# Interface substitutions in a minibinder against a Flavobacteriales GAF domain-containing protein

The target was a GAF domain-containing protein from Flavobacteriales.

Target sequence: MLQEAKHQEIQLKAIQIIDKNLSMREKQKAICTLLRSEIRHYDWVGFYMKDAEKDELVLGQFEGEPTGHKRIPFGKGICGEGAIQKRTINVSDVSAVDNYIACSIETKSELVVPIMDGDRFIGQIDVDSHTPSAFNIRDERLLEAICKRLAEYY

Starting minibinder: NKPYTPEELEELLRLAEEAESPFDKYIYSVVYLVAAEEGKGNEEYLKILEKFKEVHEKAKKEYEKAKAEQ

Predicted starting complex, target first:
């Protein structure tokens, strides 16, 4: 009950950000900042956007430790798999995934949610946690609502 | 992504300073984080960026304080 109310409040704040007269990069940065400030086990939050010409993800705005993965080919890692499957991927234990690309040694779980315009993949939000099994259905719904509203501005 | 001009950055700074709620101040001040990543700018740009940093740091503290009181 408390966690559901907290996620709903965060969702309302995120929607307020998305609806502000800000550039897309400012919206992305503000969402990353909000999520990390509100949910302590969201240890890294970032956006990966589809390259205009290549089947690659390009790092957008993020909060957390810098990553060397500025470009991720489709099909590589959990993020690259998200671009192929075009649906929410919730990985409770990254060590059990053969196709994992480590952003950080400390990452234990990862949640990836696509930004979709109908069937067209625009990009995705990627959340890493140092906590195993950090993400449940409330996290998925929160990020899906954020991505759905963001898609309206593309 | 196109770098901010000094005029754009100054206008965004005013939005952050004029926002009334701790949440809105904090959110508009996030522009500092984006602008800081753009690297070197001219003297005018860097001067505005220094002011923006102060606004961001204050807004972050005020938001966290307001959140803790709820």
């Amino acid at each position: 009950m408390l966690q559901e109310a907290k996620h709903q409040e965060i969702q309302l704040k995120a929607i307020q950000i998305i609806d502000k007269n800000l550039s897309m990069r400012e919206k992305q940065k503000a969402i990353c900042t909000l999520l990390r400030s509100e949910i302590r086990h969201y240890d890294w939050v970032g956006f990966y956007m589809k390259d205009a010409e290549k089947d690659e993800l390009v790092l957008g705005q993020f909060e957390g430790e810098p990553t060397g993965h500025k470009r991720i080919p489709f099909g590589k890692g959990i993020c690259g798999e998200g671009a192929i499957q075009k649906r929410t991927i919730n990985v409770s234990d990254v060590s059990a995934v053969d196709n994992y690309i480590a952003c950080s040694i400390e990452t234990k779980s990862e949640l990836v949610v696509p930004i979709m315009d109908g069937d067209r993949f625009i990009g995705q939000i990627d959340v890493d946690s140092h906590t195993p099994s950090a993400f449940n259905i409330r996290d998925e719904r929160l990020l899906e609502a954020i991505c759905k509203r963001l898609a309206e501005y593309y | 992504n196109k770098p901010y001009t000094p005029e754009e950055l100054e206008e965004l700074l005013r939005l952050a300073e004029e926002a009334e709620s701790p949440f809105d101040k904090y959110i508009y001040s996030v522009v500092y984080l984006v602008a800081a990543e753009e690297g070197k700018g001219n003297e005018e740009y860097l001067k505005i960026l220094e002011k923006f940093k102060e606004v961001h740091e204050k807004a972050k503290k005020e938001y966290e304080k307001a959140k803790a009181e709820q």

All structures and binding outcomes described here were computed, and none was measured.

## The N-terminal loop and the middle of helix 2

The first variant changed binder asparagine 1 to isoleucine, tyrosine 4 to phenylalanine and valine 30 to isoleucine, and scored far below the starting design. Originally, Asn1 lay against target Arg25, Tyr4 hydrogen-bonded to target Glu26, and Val30 rested on target Lys29 and Ala30. Phenylalanine lacks tyrosine's hydroxyl and isoleucine is bulkier than valine, but no reliable complex was obtained to test either explanation. The start remained the working design, the basis for each variant until one scored above it.

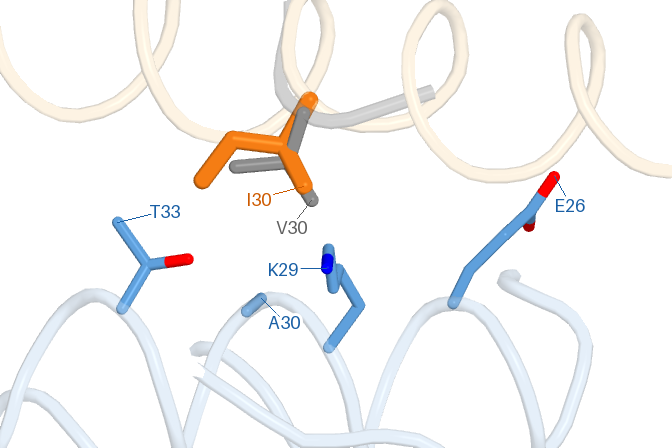
Valine 30 to isoleucine beside target Glu26, Lys29, Ala30 and Thr33, with the old side chain gray, the new one orange and target residues blue. Only one of the repeated predictions is pictured each time, with dashes for its possible hydrogen bonds; only those that persist from model to model count as bonds in the text.

Changing binder isoleucine 27 to leucine, tyrosine 28 to valine and glutamate 64 to arginine was strongly disfavored by the calculation. Ile27 had fitted against target Ile17, Lys20 and Ala30, Tyr28 had covered Lys20 and Leu22, and Glu64 had only grazed Ser37. The variant could not be placed with confidence, though reshaping neighboring nonpolar contacts may have spoiled the fit.

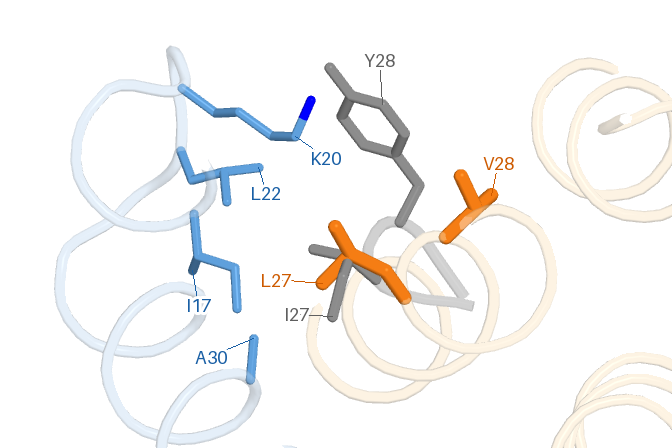
Isoleucine 27 to leucine and tyrosine 28 to valine, with target Ile17, Lys20, Leu22 and Ala30.

With binder isoleucine 27 changed to valine, valine 30 to methionine and leucine 33 to tyrosine, predicted affinity fell sharply. The original residues formed a nonpolar stripe on helix 2, running from target Ile17 past Ala30 to Lys29. No dependable pose emerged. Shrinking one end of the stripe while enlarging the rest plausibly kept the helix from lying flat.

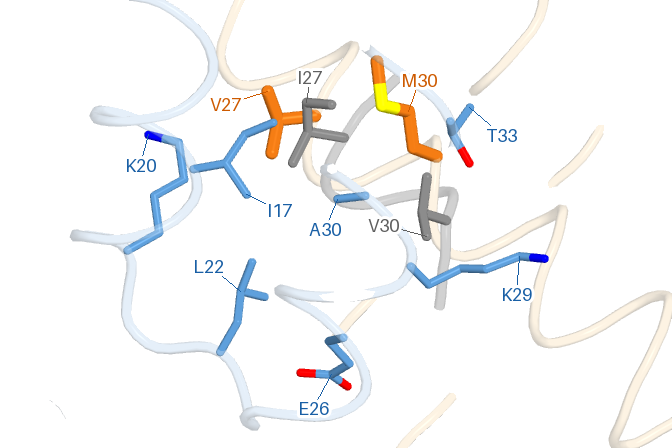
Isoleucine 27 to valine and valine 30 to methionine, near target Ile17, Lys20, Lys29 and Ala30.

A variant changing binder lysine 2 to leucine and tyrosine 4 to arginine was predicted to bind more tightly. Leu2 did not keep the backbone hydrogen bond between Lys2 and target Arg25. Arg4, however, replaced tyrosine's packing and hydrogen bond with a salt bridge to target Glu26, and binder Glu37 gained a hydrogen bond to target Gln61. The new charge pair was a likely contributor, although the substitutions were not tested separately. Both entered the working design.

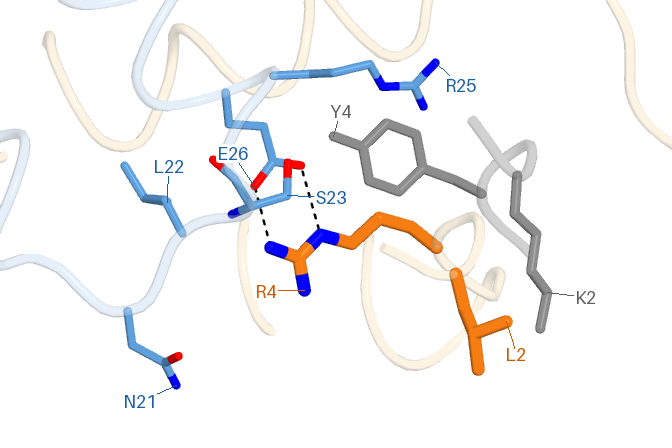
Tyrosine 4 to arginine and lysine 2 to leucine, near target Ser23, Arg25 and Glu26.

## The ends and flanks of helix 2

Changing binder phenylalanine 23 to leucine and leucine 33 to alanine lowered predicted affinity. Phe23 had spanned target Lys13, Gln16 and Ile17, whereas Leu23 reached only Lys13. Ala33 scarcely met target Lys29, and binder Glu37 lost its salt bridge to that lysine. Reduced cover over the nonpolar stem of Lys29 may have mattered, but the cost could not be assigned to either substitution.

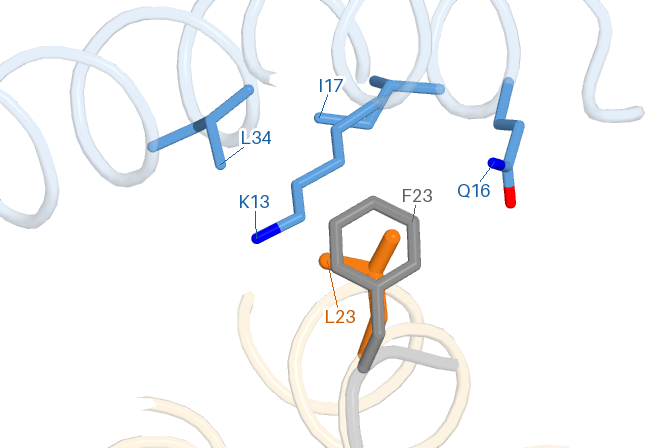
Phenylalanine 23 to leucine, with target Lys13, Gln16, Ile17 and Leu34.

The variant changing binder tyrosine 28 to leucine and glutamate 37 to asparagine scored below the working design. Leu28 only brushed target Lys20 and Leu22, where the aromatic ring had packed. The shorter, neutral Asn37 kept neither the salt bridge to target Lys29 nor the hydrogen bond to Gln61. Both replacements appeared to fall short of their partners.

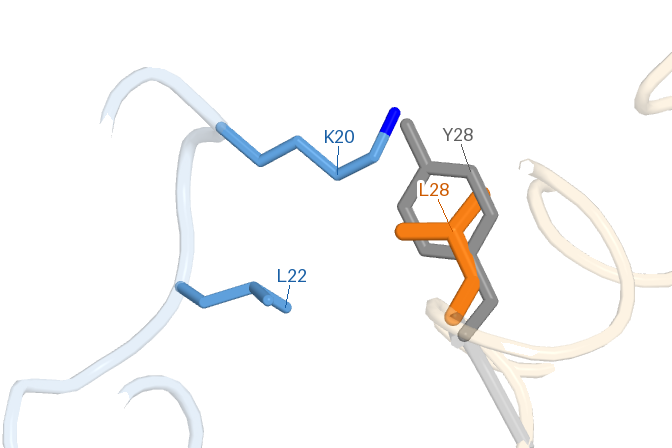
Tyrosine 28 to leucine, beside target Lys20 and Leu22.

Changing binder phenylalanine 23 to tyrosine and glutamate 64 to tyrosine gave a design predicted to bind much more weakly. Tyr23 retained only target Lys13, and Tyr64 leaned on target Ser37 where the glutamate had formed a hydrogen bond. Binder Ile27, Tyr28 and Glu37 also lost contact with target Ala30, Leu22 and Lys29, respectively. These scattered losses suggested that the added bulk had shifted helix 2.

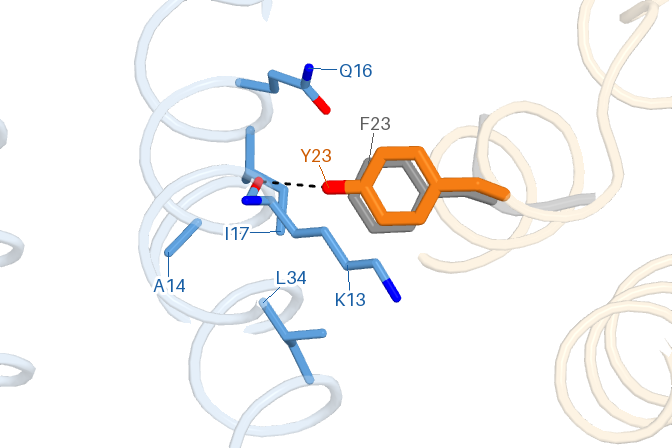
Phenylalanine 23 to tyrosine, with target Lys13, Ala14, Gln16 and Ile17.

The calculation strongly disfavored a combination of binder arginine 4 to tyrosine, phenylalanine 23 to glutamate and lysine 40 to proline. Its placement on the target was uncertain. The substitutions removed the charge paired with target Glu26 and put a carboxylate where a ring had covered target Ile17. Lys40 had made no lasting contact, although proline could have constrained its loop.

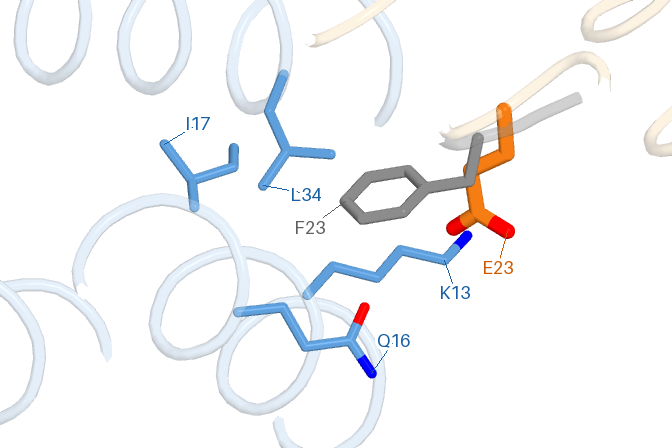
Phenylalanine 23 to glutamate, overlaid on the earlier design's pose near target Lys13, Gln16 and Ile17.

Predicted affinity dropped steeply when binder arginine 4 was changed to histidine, phenylalanine 23 to aspartate and tyrosine 63 to asparagine. No trustworthy pose was found. Histidine, short and mostly neutral, would be a poor stand-in opposite target Glu26, and asparagine probably could not reproduce the hydrogen bonds from Tyr63 to target Lys13 and Glu38. An acid at position 23 again accompanied a large loss, despite the nearby target lysine.

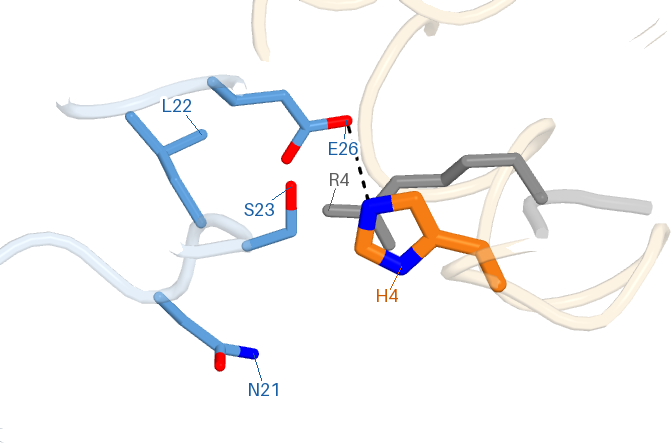
Arginine 4 to histidine, near target Asn21, Leu22, Ser23 and Glu26.

## The surface around target Lys20, Glu26 and Lys29

A variant changing binder aspartate 24 to glutamine, valine 31 to arginine and valine 34 to arginine scored far below the working design. Asp24 had formed a salt bridge with target Lys20, Val31 had rested on Glu26, and Val34 had nestled against Arg25, Glu26 and Lys29. With no credible complex to inspect, crowding and repulsion from the target's basic residues remained only plausible causes.

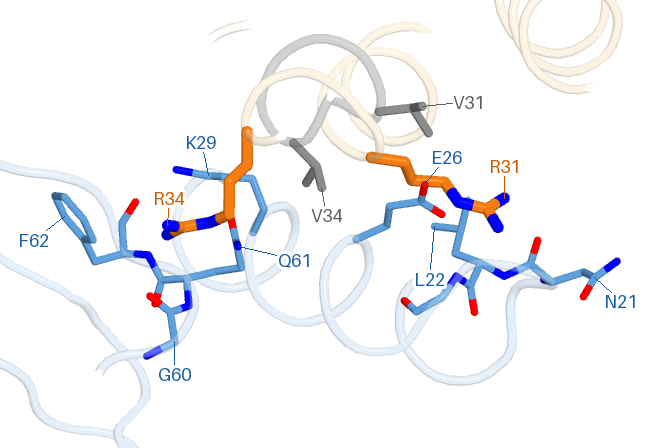
Valine 34 to arginine and valine 31 to arginine, overlaid on the earlier design's pose near target Leu22, Glu26, Lys29 and Gln61.

Changing binder arginine 4 to tyrosine, tyrosine 28 to leucine and lysine 53 to alanine was heavily disfavored by the calculation. Tyr4 packed and hydrogen-bonded against target Glu26 in place of the salt bridge, while Leu28 lost target Lys20 and Leu22. Position 53 had no steady contact in either form. Binder Val31 picked up target Leu22, but Ile27, Leu33 and Val34 lost Ala30, Lys29 and Arg25, respectively, suggesting a less well seated helix.

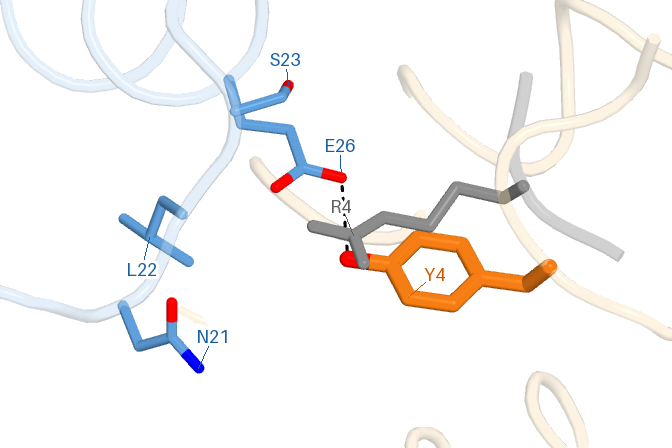
Arginine 4 to tyrosine, with target Asn21, Leu22, Ser23 and Glu26.

The variant changing binder isoleucine 27 to methionine, glutamate 37 to lysine and lysine 67 to arginine was predicted to bind far more weakly. Its binding mode was unresolved. Methionine replaced the branched side chain that had fitted target Ile17, Lys20 and Ala30, and Lys37 would have faced a like charge at target Lys29. Whether Arg67 could keep lysine's hydrogen bonds to target Ser37 was unknown.

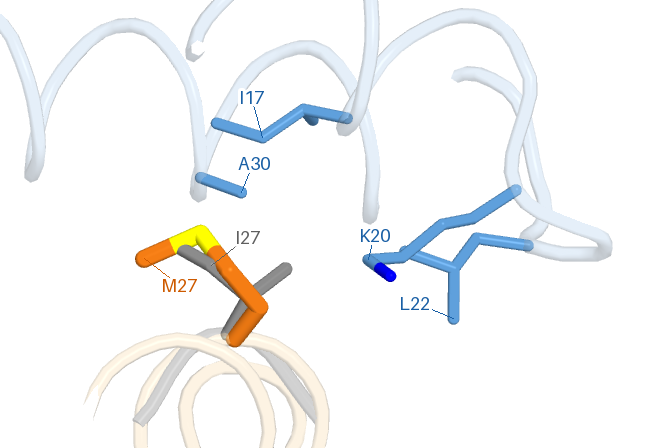
Isoleucine 27 to methionine, overlaid on the earlier design's pose with target Ile17, Lys20, Leu22 and Ala30.

A large fall in predicted affinity followed the change of binder arginine 4 to glutamine, valine 30 to leucine and glutamate 64 to aspartate. Gln4 lost target Glu26, although binder Leu2 now lay against it, and the shorter Asp64 no longer reached target Ser37. Leu30 kept target Ala30 but not Lys29. Binder Leu33 also left Lys29, and Tyr63 lost its hydrogen bond to target Lys13, perhaps because the larger residue at position 30 displaced the helix.

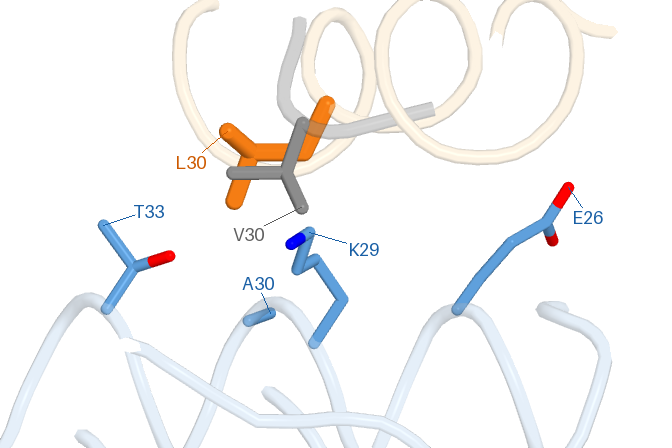
Valine 30 to leucine, with target Glu26, Lys29, Ala30 and Thr33.

Changing binder aspartate 24 to serine and glutamate 37 to aspartate was disfavored by the calculation. Ser24 made only marginal contact with target Lys20 in place of the salt bridge. Asp37 kept its charge but engaged neither target Lys29 nor Gln61, suggesting that contact from this position depended on length as well as charge.

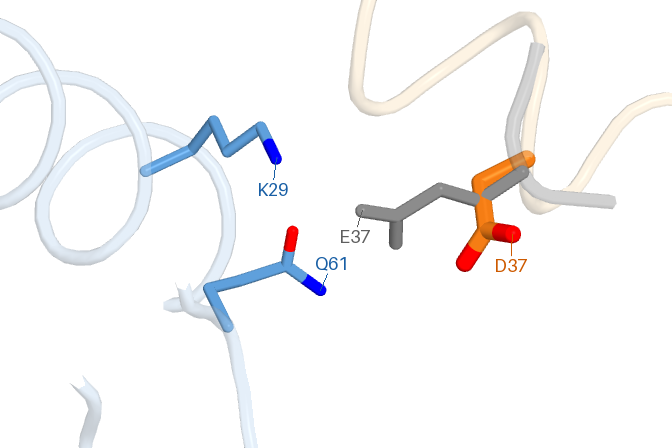
Glutamate 37 to aspartate, near target Lys29 and Gln61.

## The target helices bearing Lys13 and Ala30

With binder tyrosine 26 changed to glutamine, valine 30 to asparagine and tyrosine 63 to threonine, the design scored far below the working design. Gln26 only skimmed target Thr33, on which tyrosine had packed, and Asn30 gave up close packing on Lys29 and Ala30. Thr63 lost the hydrogen bonds to target Lys13 and Glu38, and binder Ile27 lost Ala30. Polar side chains appeared to be poor replacements on this largely nonpolar patch.

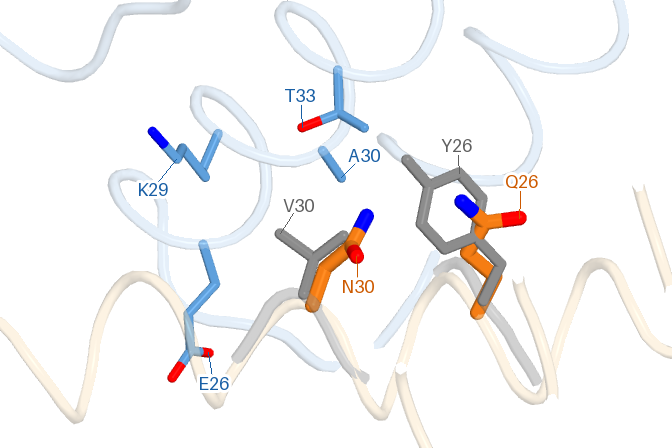
Valine 30 to asparagine and tyrosine 26 to glutamine, with target Glu26, Lys29, Ala30 and Thr33.

Changing binder isoleucine 27 to asparagine and glutamate 37 to histidine greatly reduced predicted affinity. The complex could not be modelled reliably. Asparagine would have set an amide against the nonpolar surface of target Ile17 and Ala30, and histidine lacked the negative charge that had paired with target Lys29.

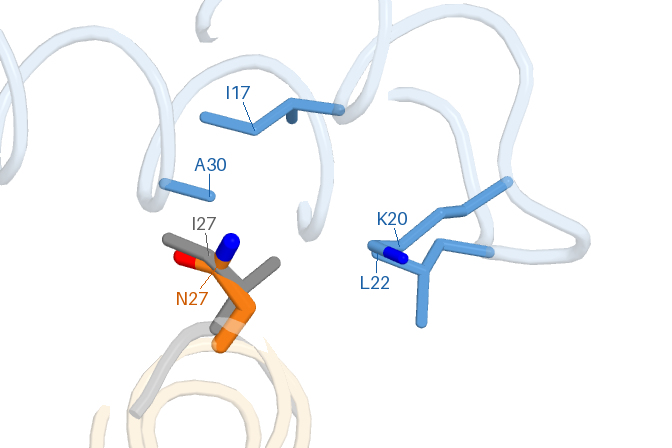
Isoleucine 27 to asparagine, overlaid on the earlier design's pose with target Ile17, Lys20, Leu22 and Ala30.

Changing binder proline 3 to threonine, proline 6 to leucine and phenylalanine 23 to leucine raised predicted affinity. Thr3 lightly touched target Ser23, Arg25 and Glu26, where proline had made no steady contact, and position 6 in helix 1 remained without a target partner. Leu23 again kept only target Lys13, while binder Ile27 lost target Ala30 and Glu37 lost its salt bridge to Lys29.

The contacts did not explain the gain, although removing the prolines may have let the N-terminus settle differently. The result also suggested that the earlier loss with Leu23 owed something to its companion, Ala33. All three substitutions were carried forward.

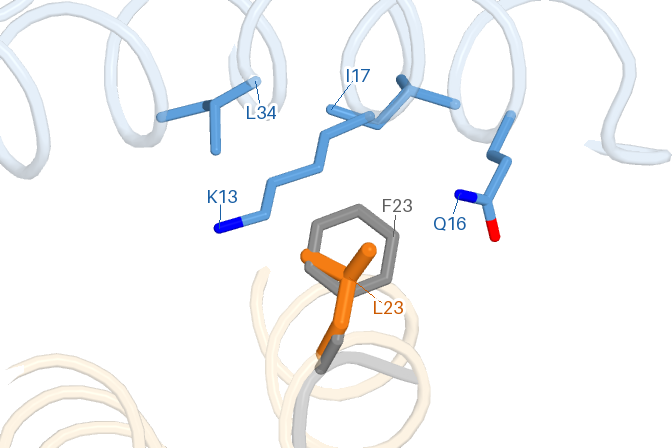
Phenylalanine 23 to leucine, beside target Lys13, Gln16, Ile17 and Leu34.

## What the predictions favor at this interface

The best design carried Leu2, Thr3, Arg4, Leu6 and Leu23. It scored far above the start, and its interface was predicted with confidence.

Final minibinder: NLTRTLEELEELLRLAEEAESPLDKYIYSVVYLVAAEEGKGNEEYLKILEKFKEVHEKAKKEYEKAKAEQ

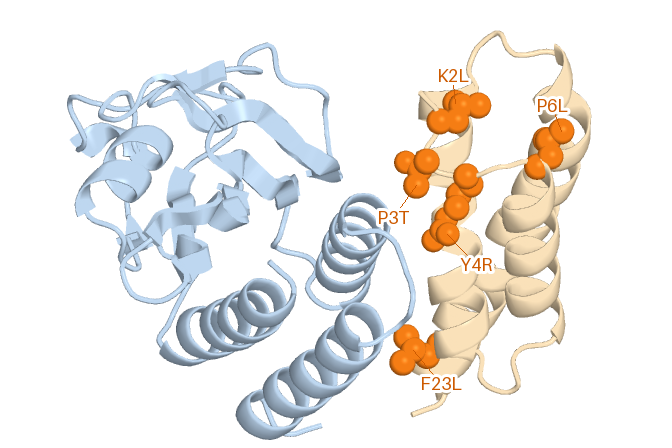
The final complex, with the target pale blue, the binder pale orange and side chains that differ from the start as orange spheres.

Because substitutions were always combined, preferences at single positions remained inferences. The predictions favored a closely fitted nonpolar face on binder helix 2, with Ile27 against target Ile17 and Lys20, Val30 over Lys29, Ala30 and Thr33, compact valines at 31 and 34 near Glu26, and Leu33 along Lys29. Binder Tyr26 and Tyr28 flanked this face, covering target Thr33 and Lys20. Position 23 accommodated phenylalanine or leucine against target Lys13.

Around this core, the predictions favored complementary charges: binder Arg4 with target Glu26, Asp24 with Lys20, and Glu38 with Arg25. On helix 3, they favored long hydrogen-bonding side chains, with Tyr63 reaching target Lys13 and Glu38, and Glu64 and Lys67 reaching Ser37. Every variant that replaced binder Glu37 scored lower, although its salt bridge was absent from the best design.

The changes to avoid, on these predictions, were resizing or adding polarity at binder positions 27 and 30, acids or tyrosine at 23, smaller side chains at 28, and arginines at 31 and 34. Shortening or neutralizing the polar side chains that reached the target was also disfavored.